Student: The target is a GNAT-family acetyltransferase from Neisseria.

Target sequence: MTNAVQHFPETRTFILSVGREQAGHLNYEISDGIWNITHTVVDPAFRGQGLAKVLVEAAIEEAKKHQVGLTASCDYAAAVLAKRKA

Starting nanobody: DVQLVESGGGLVQPGGSLRLSCAASGRTSSIVFMGWFRQAPGKEREFIGAILVKFGQIYYALSEKGRFTISRDNSKNTLYLQMNSLRPEDTAVYYCAAEALPDSRSDSDKYWGQGTLVTVSS

This is the structural model for those sequences.
Amino acid sequence: MTNAVQHFPETRTFILSVGREQAGHLNYEISDGIWNITHTVVDPAFRGQGLAKVLVEAAIEEAKKHQVGLTASCDYAAAVLAKRKA
Amino acid sequence: DVQLVESGGGLVQPGGSLRLSCAASGRTSSIVFMGWFRQAPGKEREFIGAILVKFGQIYYALSEKGRFTISRDNSKNTLYLQMNSLRPEDTAVYYCAAEALPDSRSDSDKYWGQGTLVTVSS
Repeated sequence: MTNAVQHFPETRTFILSVGREQAGHLNYEISDGIWNITHTVVDPAFRGQGLAKVLVEAAIEEAKKHQVGLTASCDYAAAVLAKRKA
Repeated sequence: DVQLVESGGGLVQPGGSLRLSCAASGRTSSIVFMGWFRQAPGKEREFIGAILVKFGQIYYALSEKGRFTISRDNSKNTLYLQMNSLRPEDTAVYYCAAEALPDSRSDSDKYWGQGTLVTVSS
């Protein structure tokens, strides 16, 4: 099954798909031009495959492309961000 | 493919309300988001809000001030936009849109309805 992450800027959402199914999503808010990740959700049917990290890493790469800051209030995403900076 | 048909537009007085409908047909199972946009004469298309179909989460544009409410009837594949406290600056053509997941070739499919005109005037 192929994984893909697609960014929908109008809804501030990243969608993870596995094949033709939506496996999860990530939401962010924008405050003062900085993106803040608020939710990282993986459908229970797809848990145990590292997909939540795939979502957060996609958000990191997209923020880099746009040269915007990225923070997280979501616990999972905050941990991923902290590890990449340490 | 997906077809979207808007309805419910018309003339309404300032302060009035209007409910727009968008009926979806065709290959609707691939839809990720359904949403509303509008375009006033001489202006760029403006995002209003959308629903994440699978999970039911509703998103509004950052500029939205709570006068508009999005809902969906899953049994009829119909998206609604309830507009309250309408103002002359809300005059625009309102479009329903759907975004589908791309296939393995990363093709993104975005579908638009023909639009329905809303005029807010005394």

Tutor: All structures and binding effects here are computed, and none has been tested experimentally.

Student: What does L101Y do in the binder's CDR3, where leucine rests against target S17?

Tutor: It ranks worse. The model cannot place this candidate reliably, so excess bulk is only a guess.

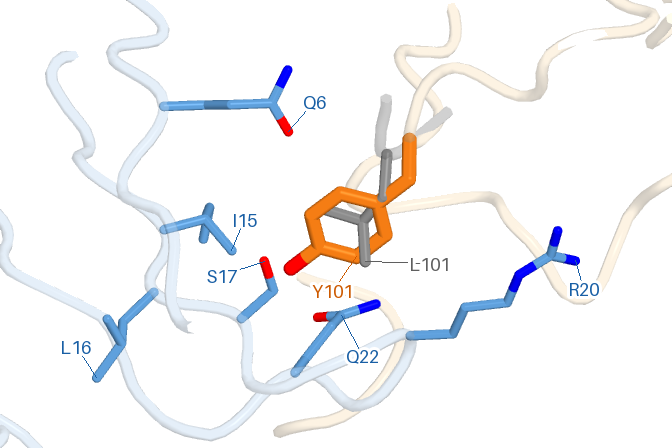
L101Y, with the old side chain gray, the new one orange, and target residues including I15, S17 and R20 blue. Here and below, any dashes link polar atoms that lie close in one sampled model; the text counts only contacts that most of the models share.

Student: And L52N in CDR2, whose leucine touches target H25?

Tutor: Predicted affinity is higher, making this the running best. Asparagine hydrogen-bonds to target Q22, while binder F55 gains target G24 and binder L101 gains target R20 and E21. A small amide probably suits these polar surroundings.

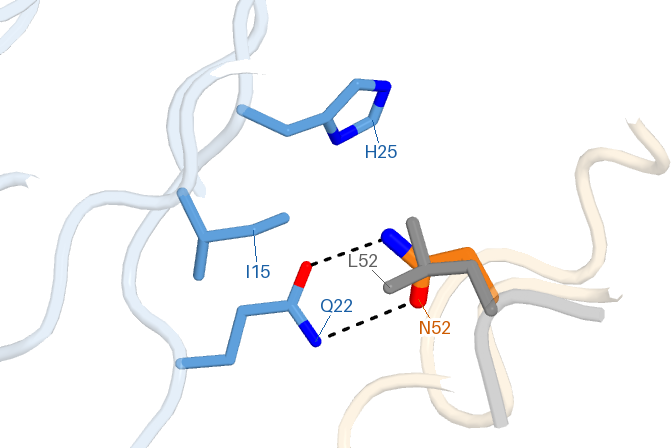
L52N beside target I15, Q22 and H25.

Student: Binder K54 lies against target Q22, hydrogen-bonds to its backbone and forms a salt bridge with target D43. What about K54D?

Tutor: The calculation strongly disfavors it and finds no dependable binding arrangement. Aspartate probably loses lysine's interactions and repels target D43.

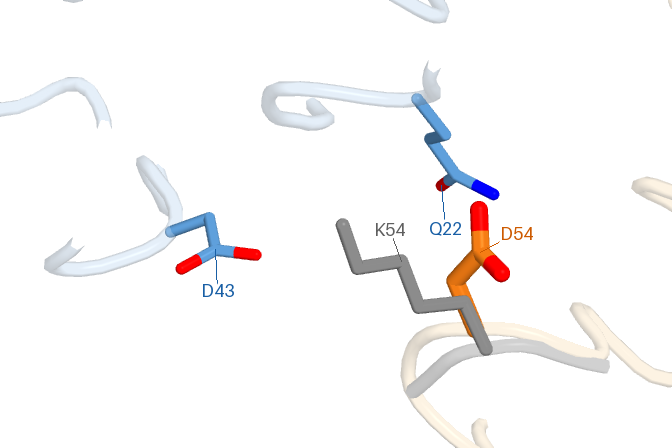
K54D overlaid on the earlier pose, with target Q22 and D43.

Student: Binder L101 now touches target S17, R20 and E21. How does L101S fare?

Tutor: Far worse in the ranking, with its placement uncertain. Since tyrosine also lost ground, this site may need a medium-sized hydrophobic side chain.

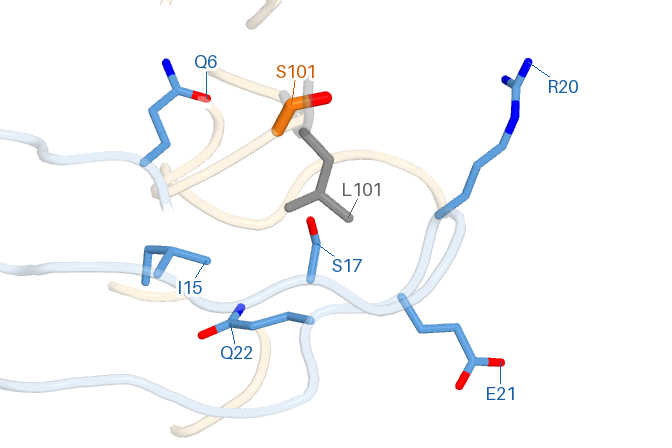
L101S overlaid on the earlier pose, near target S17, R20 and E21.

Student: What about Y59W in CDR2? The tyrosine contacts target T11 and N27, hydrogen-bonding to the latter.

Tutor: It is predicted to weaken binding greatly, and no trustworthy pose emerges. Tryptophan lacks the hydroxyl and may be too wide here.

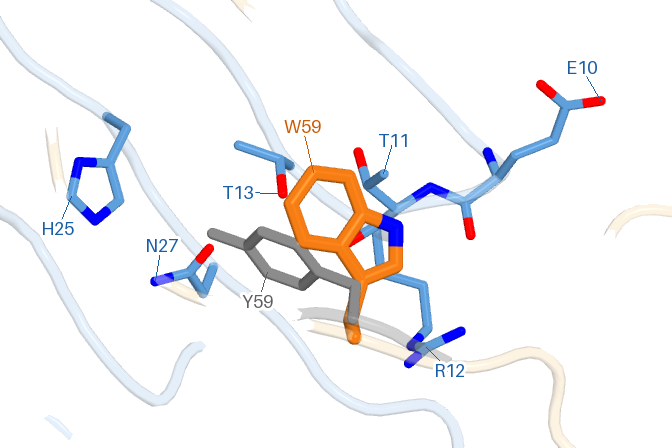
Y59W overlaid on the earlier pose, near target T11, T13 and N27.

Student: Binder F55 covers target Q22, G24, H25 and V41. What happens with F55L?

Tutor: Predicted affinity is lower. Leucine keeps only target H25, and packing is also lost between binder Y59 and target N27, and binder L101 and target E21. Spanning these strand residues seems to take a broad ring.

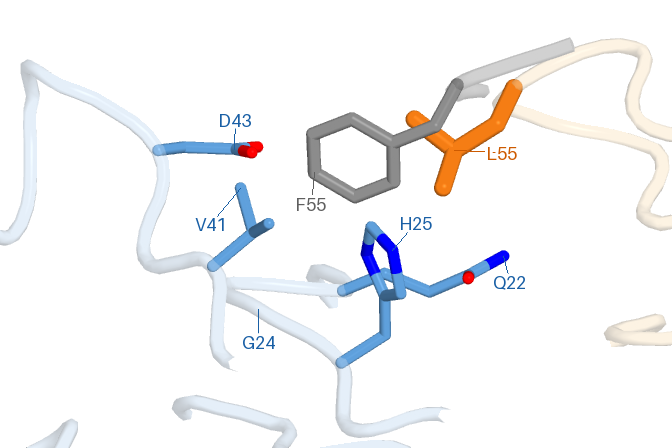
F55L with target Q22, G24, H25 and V41.

Student: And F33W in CDR1, where phenylalanine nestles among target F8, T11, T13 and I15?

Tutor: That candidate ranks far worse and has no reliable pose. Phenylalanine may already fill this patch, leaving no room for a second ring.

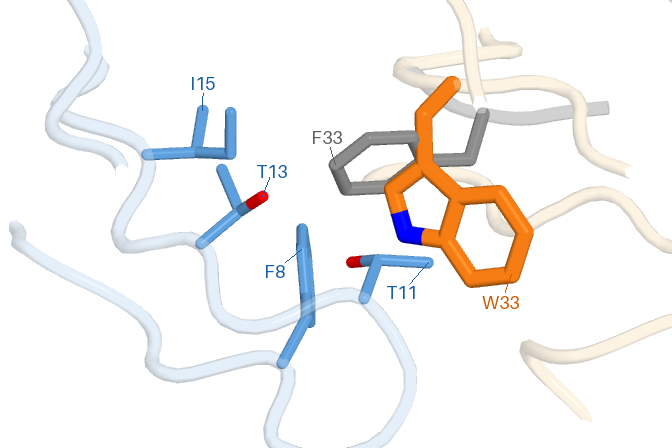
F33W among target F8, T11, T13 and I15.

Student: Binder R105, in CDR3, sits near the similarly positive target R20. What does R105P do?

Tutor: The ranking is essentially unchanged, so the running best keeps arginine. Proline touches target A4 and makes a backbone hydrogen bond to target Q6. The contacts don't explain why this brings no gain.

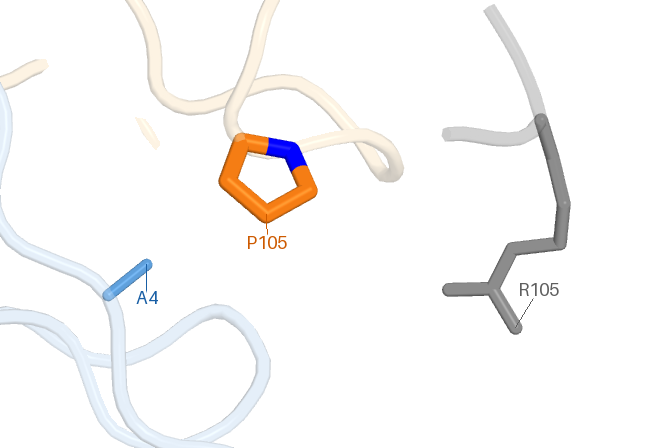
R105P near target A4, with the old binder overlaid on the new pose.

Student: In the same loop, binder P102 leans on target Q6. How about P102T?

Tutor: It is favored by the calculation and joins the running best. Threonine only grazes target G19 and R20. Binder L101 loses target E21, but binder R105 is no longer close to target R20. Replacing rigid proline may let the loop settle more comfortably.

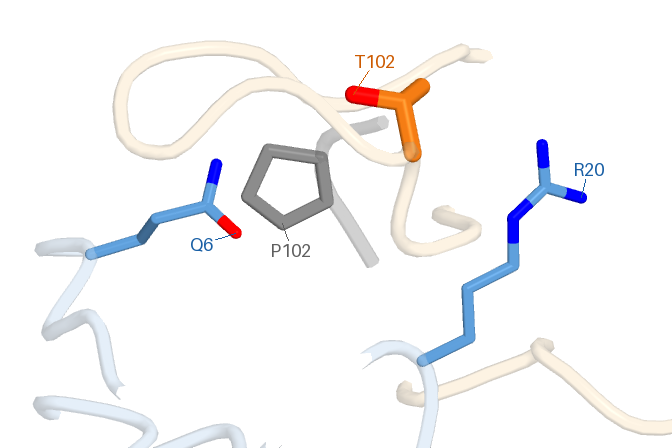
P102T with target Q6 and R20.

Student: What about V32I+S108E? Binder V32, in CDR1, touches target I15, and binder S108, in CDR3, touches target F8.

Tutor: The pair ranks worse. Isoleucine reaches target I15 and Q22, while glutamate finds no lasting partner. Binder Y59 gains target T13, but binder D103 loses its salt bridge to target R20. This candidate alone cannot separate the substitutions.

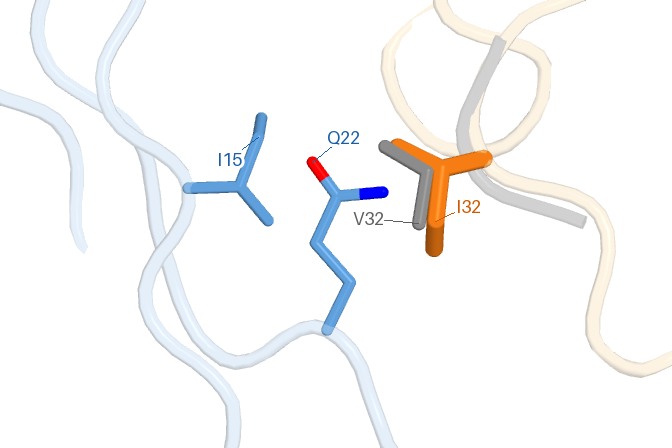
V32I beside target I15 and Q22.

Student: And T102Y, replacing the threonine that brushes target G19 and R20?

Tutor: It is predicted to weaken binding, so threonine stays. Tyrosine makes no consistent target contact, suggesting that its bulk burdens the loop for no return.

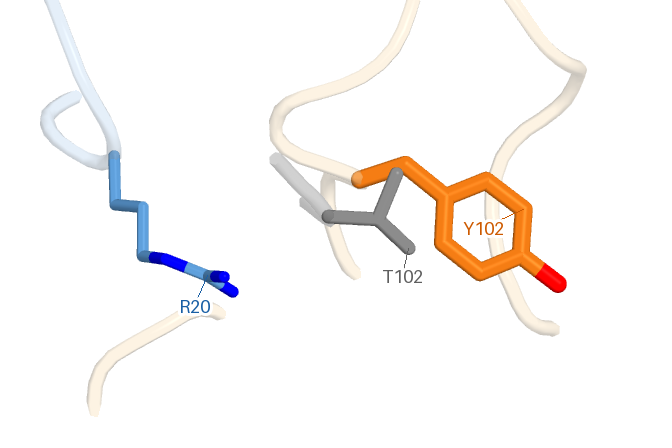
T102Y with target R20.

Student: How does Q57H+L101Y do? Binder Q57, in CDR2, skims target H25 and N27, while the leucine meets target S17 and R20.

Tutor: Predicted affinity is far lower, and the binding arrangement is unresolved. L101Y is suspect given its earlier result, but the histidine could contribute too.

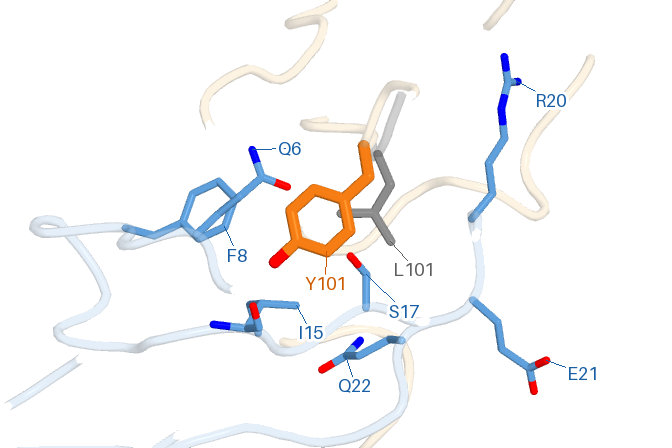
L101Y overlaid on the earlier pose, near target S17, R20 and E21.

Student: What about S108A, with the serine lying against target F8?

Tutor: It ranks about the same, and serine is retained. Alanine also touches target F8, so the hydroxyl appears dispensable in this design.

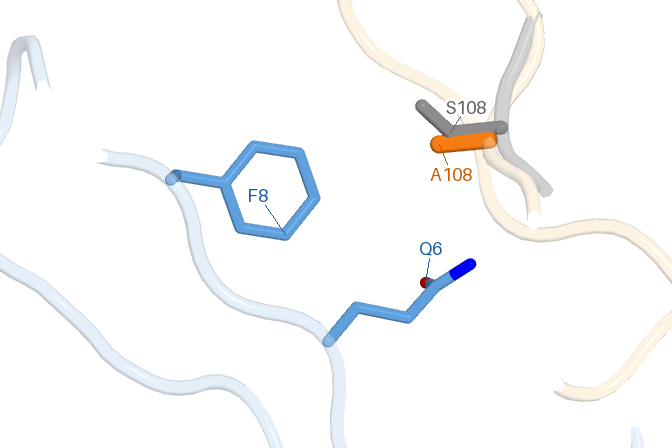
S108A beside target Q6 and F8.

Student: Binder F55 now spans target Q22, G24, H25, V41 and D43. What does F55W change?

Tutor: Predicted affinity hardly moves, so phenylalanine stays. Tryptophan covers the same residues, binder V32 trades target I15 for Q22, and binder L101 regains target E21. Either aromatic seems to provide the breadth leucine lacked.

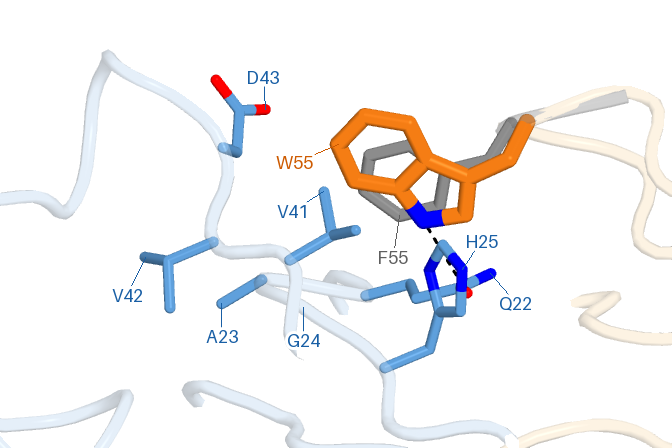
F55W with target Q22, G24, H25, V41 and D43.

Student: And V32I alone, where valine contacts target I15?

Tutor: It ranks better and becomes the running best. Isoleucine touches target F8 as well as I15, plausibly filling that hydrophobic patch more fully. Binder Y59 gains target T13, and binder L101 gains target E21. This points to S108E as the liability in the earlier pair.

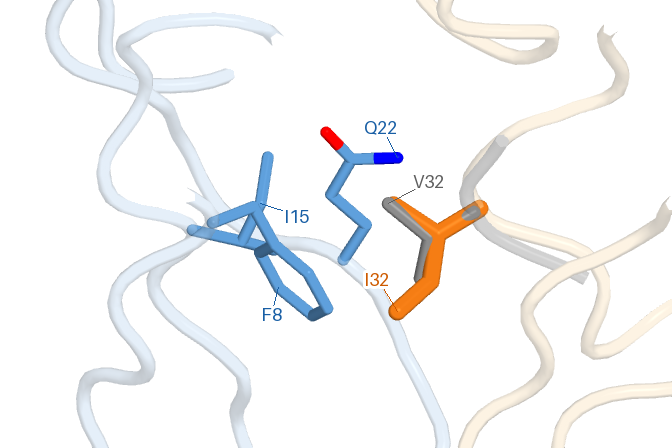
V32I among target F8, I15 and Q22.

Student: What about Q57N+R105G? The glutamine lightly touches target N27, and the arginine now hydrogen-bonds to the backbone of target N3.

Tutor: Together they are predicted to strengthen binding, and both are carried forward. Asparagine hydrogen-bonds to target H25, and glycine makes a backbone hydrogen bond to target S17. Binder S108 gains a hydrogen bond to target Q6, and binder R27 no longer lies near target R20. Added bonds and less repulsion may explain the gain, though neither substitution can be credited separately.

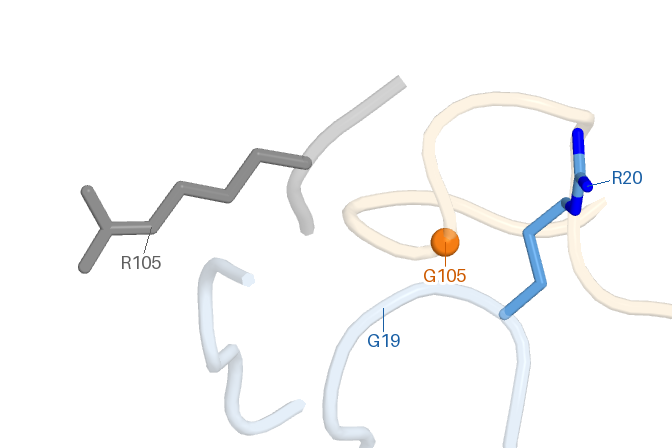
R105G near target G19 and R20, with the old binder overlaid on the new pose.

Student: Binder S108 now hydrogen-bonds to target Q6 through backbone and side chain. What happens with S108D?

Tutor: It is heavily disfavored by the calculation, which yields no convincing placement. Taken with the glutamate and alanine results, that suggests negative charge is unwelcome here.

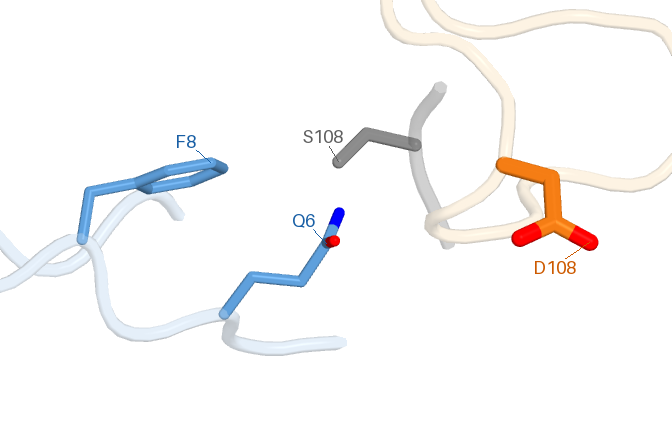
S108D overlaid on the earlier pose, with target Q6 and F8.

Student: Which candidate is best overall?

Tutor: The one carrying V32I+L52N+Q57N+P102T+R105G. It ranks far better than the start, and its interface is predicted with confidence.

Its sequence: DVQLVESGGGLVQPGGSLRLSCAASGRTSSIIFMGWFRQAPGKEREFIGAINVKFGNIYYALSEKGRFTISRDNSKNTLYLQMNSLRPEDTAVYYCAAEALTDSGSDSDKYWGQGTLVTVSS

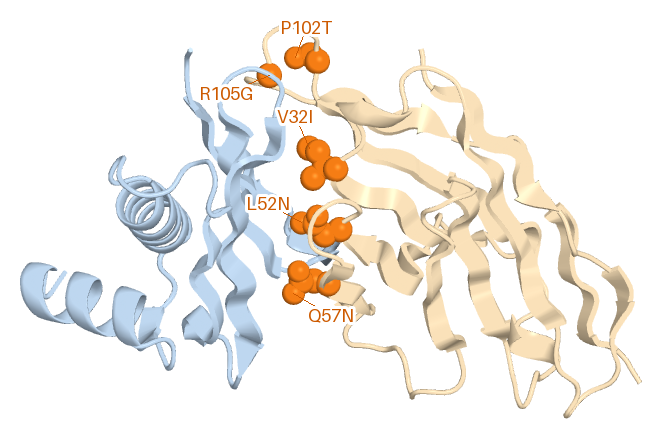
The final complex, with the target pale blue, the binder pale orange, and side chains that differ from the start as orange spheres.

Student: So what does this target want from a binder?

Tutor: The predictions favor well-fitted hydrophobic and aromatic side chains across its strands. Binder I32 and F33 cover the patch around target I15, phenylalanine or tryptophan at binder position 55 spans target G24, H25 and V41, and binder L101 lies along target S17, R20 and E21.

Polar partners surround that packing. Binder K54 pairs with target D43, while binder N52, N57, Y59 and S108 hydrogen-bond to target Q22, H25, N27 and Q6, respectively. In CDR3, the predictions favor threonine at 102 and a small, uncharged residue at 108. Glycine at 105 and asparagine at 57 are supported only as a pair.

They argue against acidic residues at binder positions 54 and 108, tryptophan at 33 or 59, tyrosine at 101 or 102, and shrinking 55 to leucine or 101 to serine.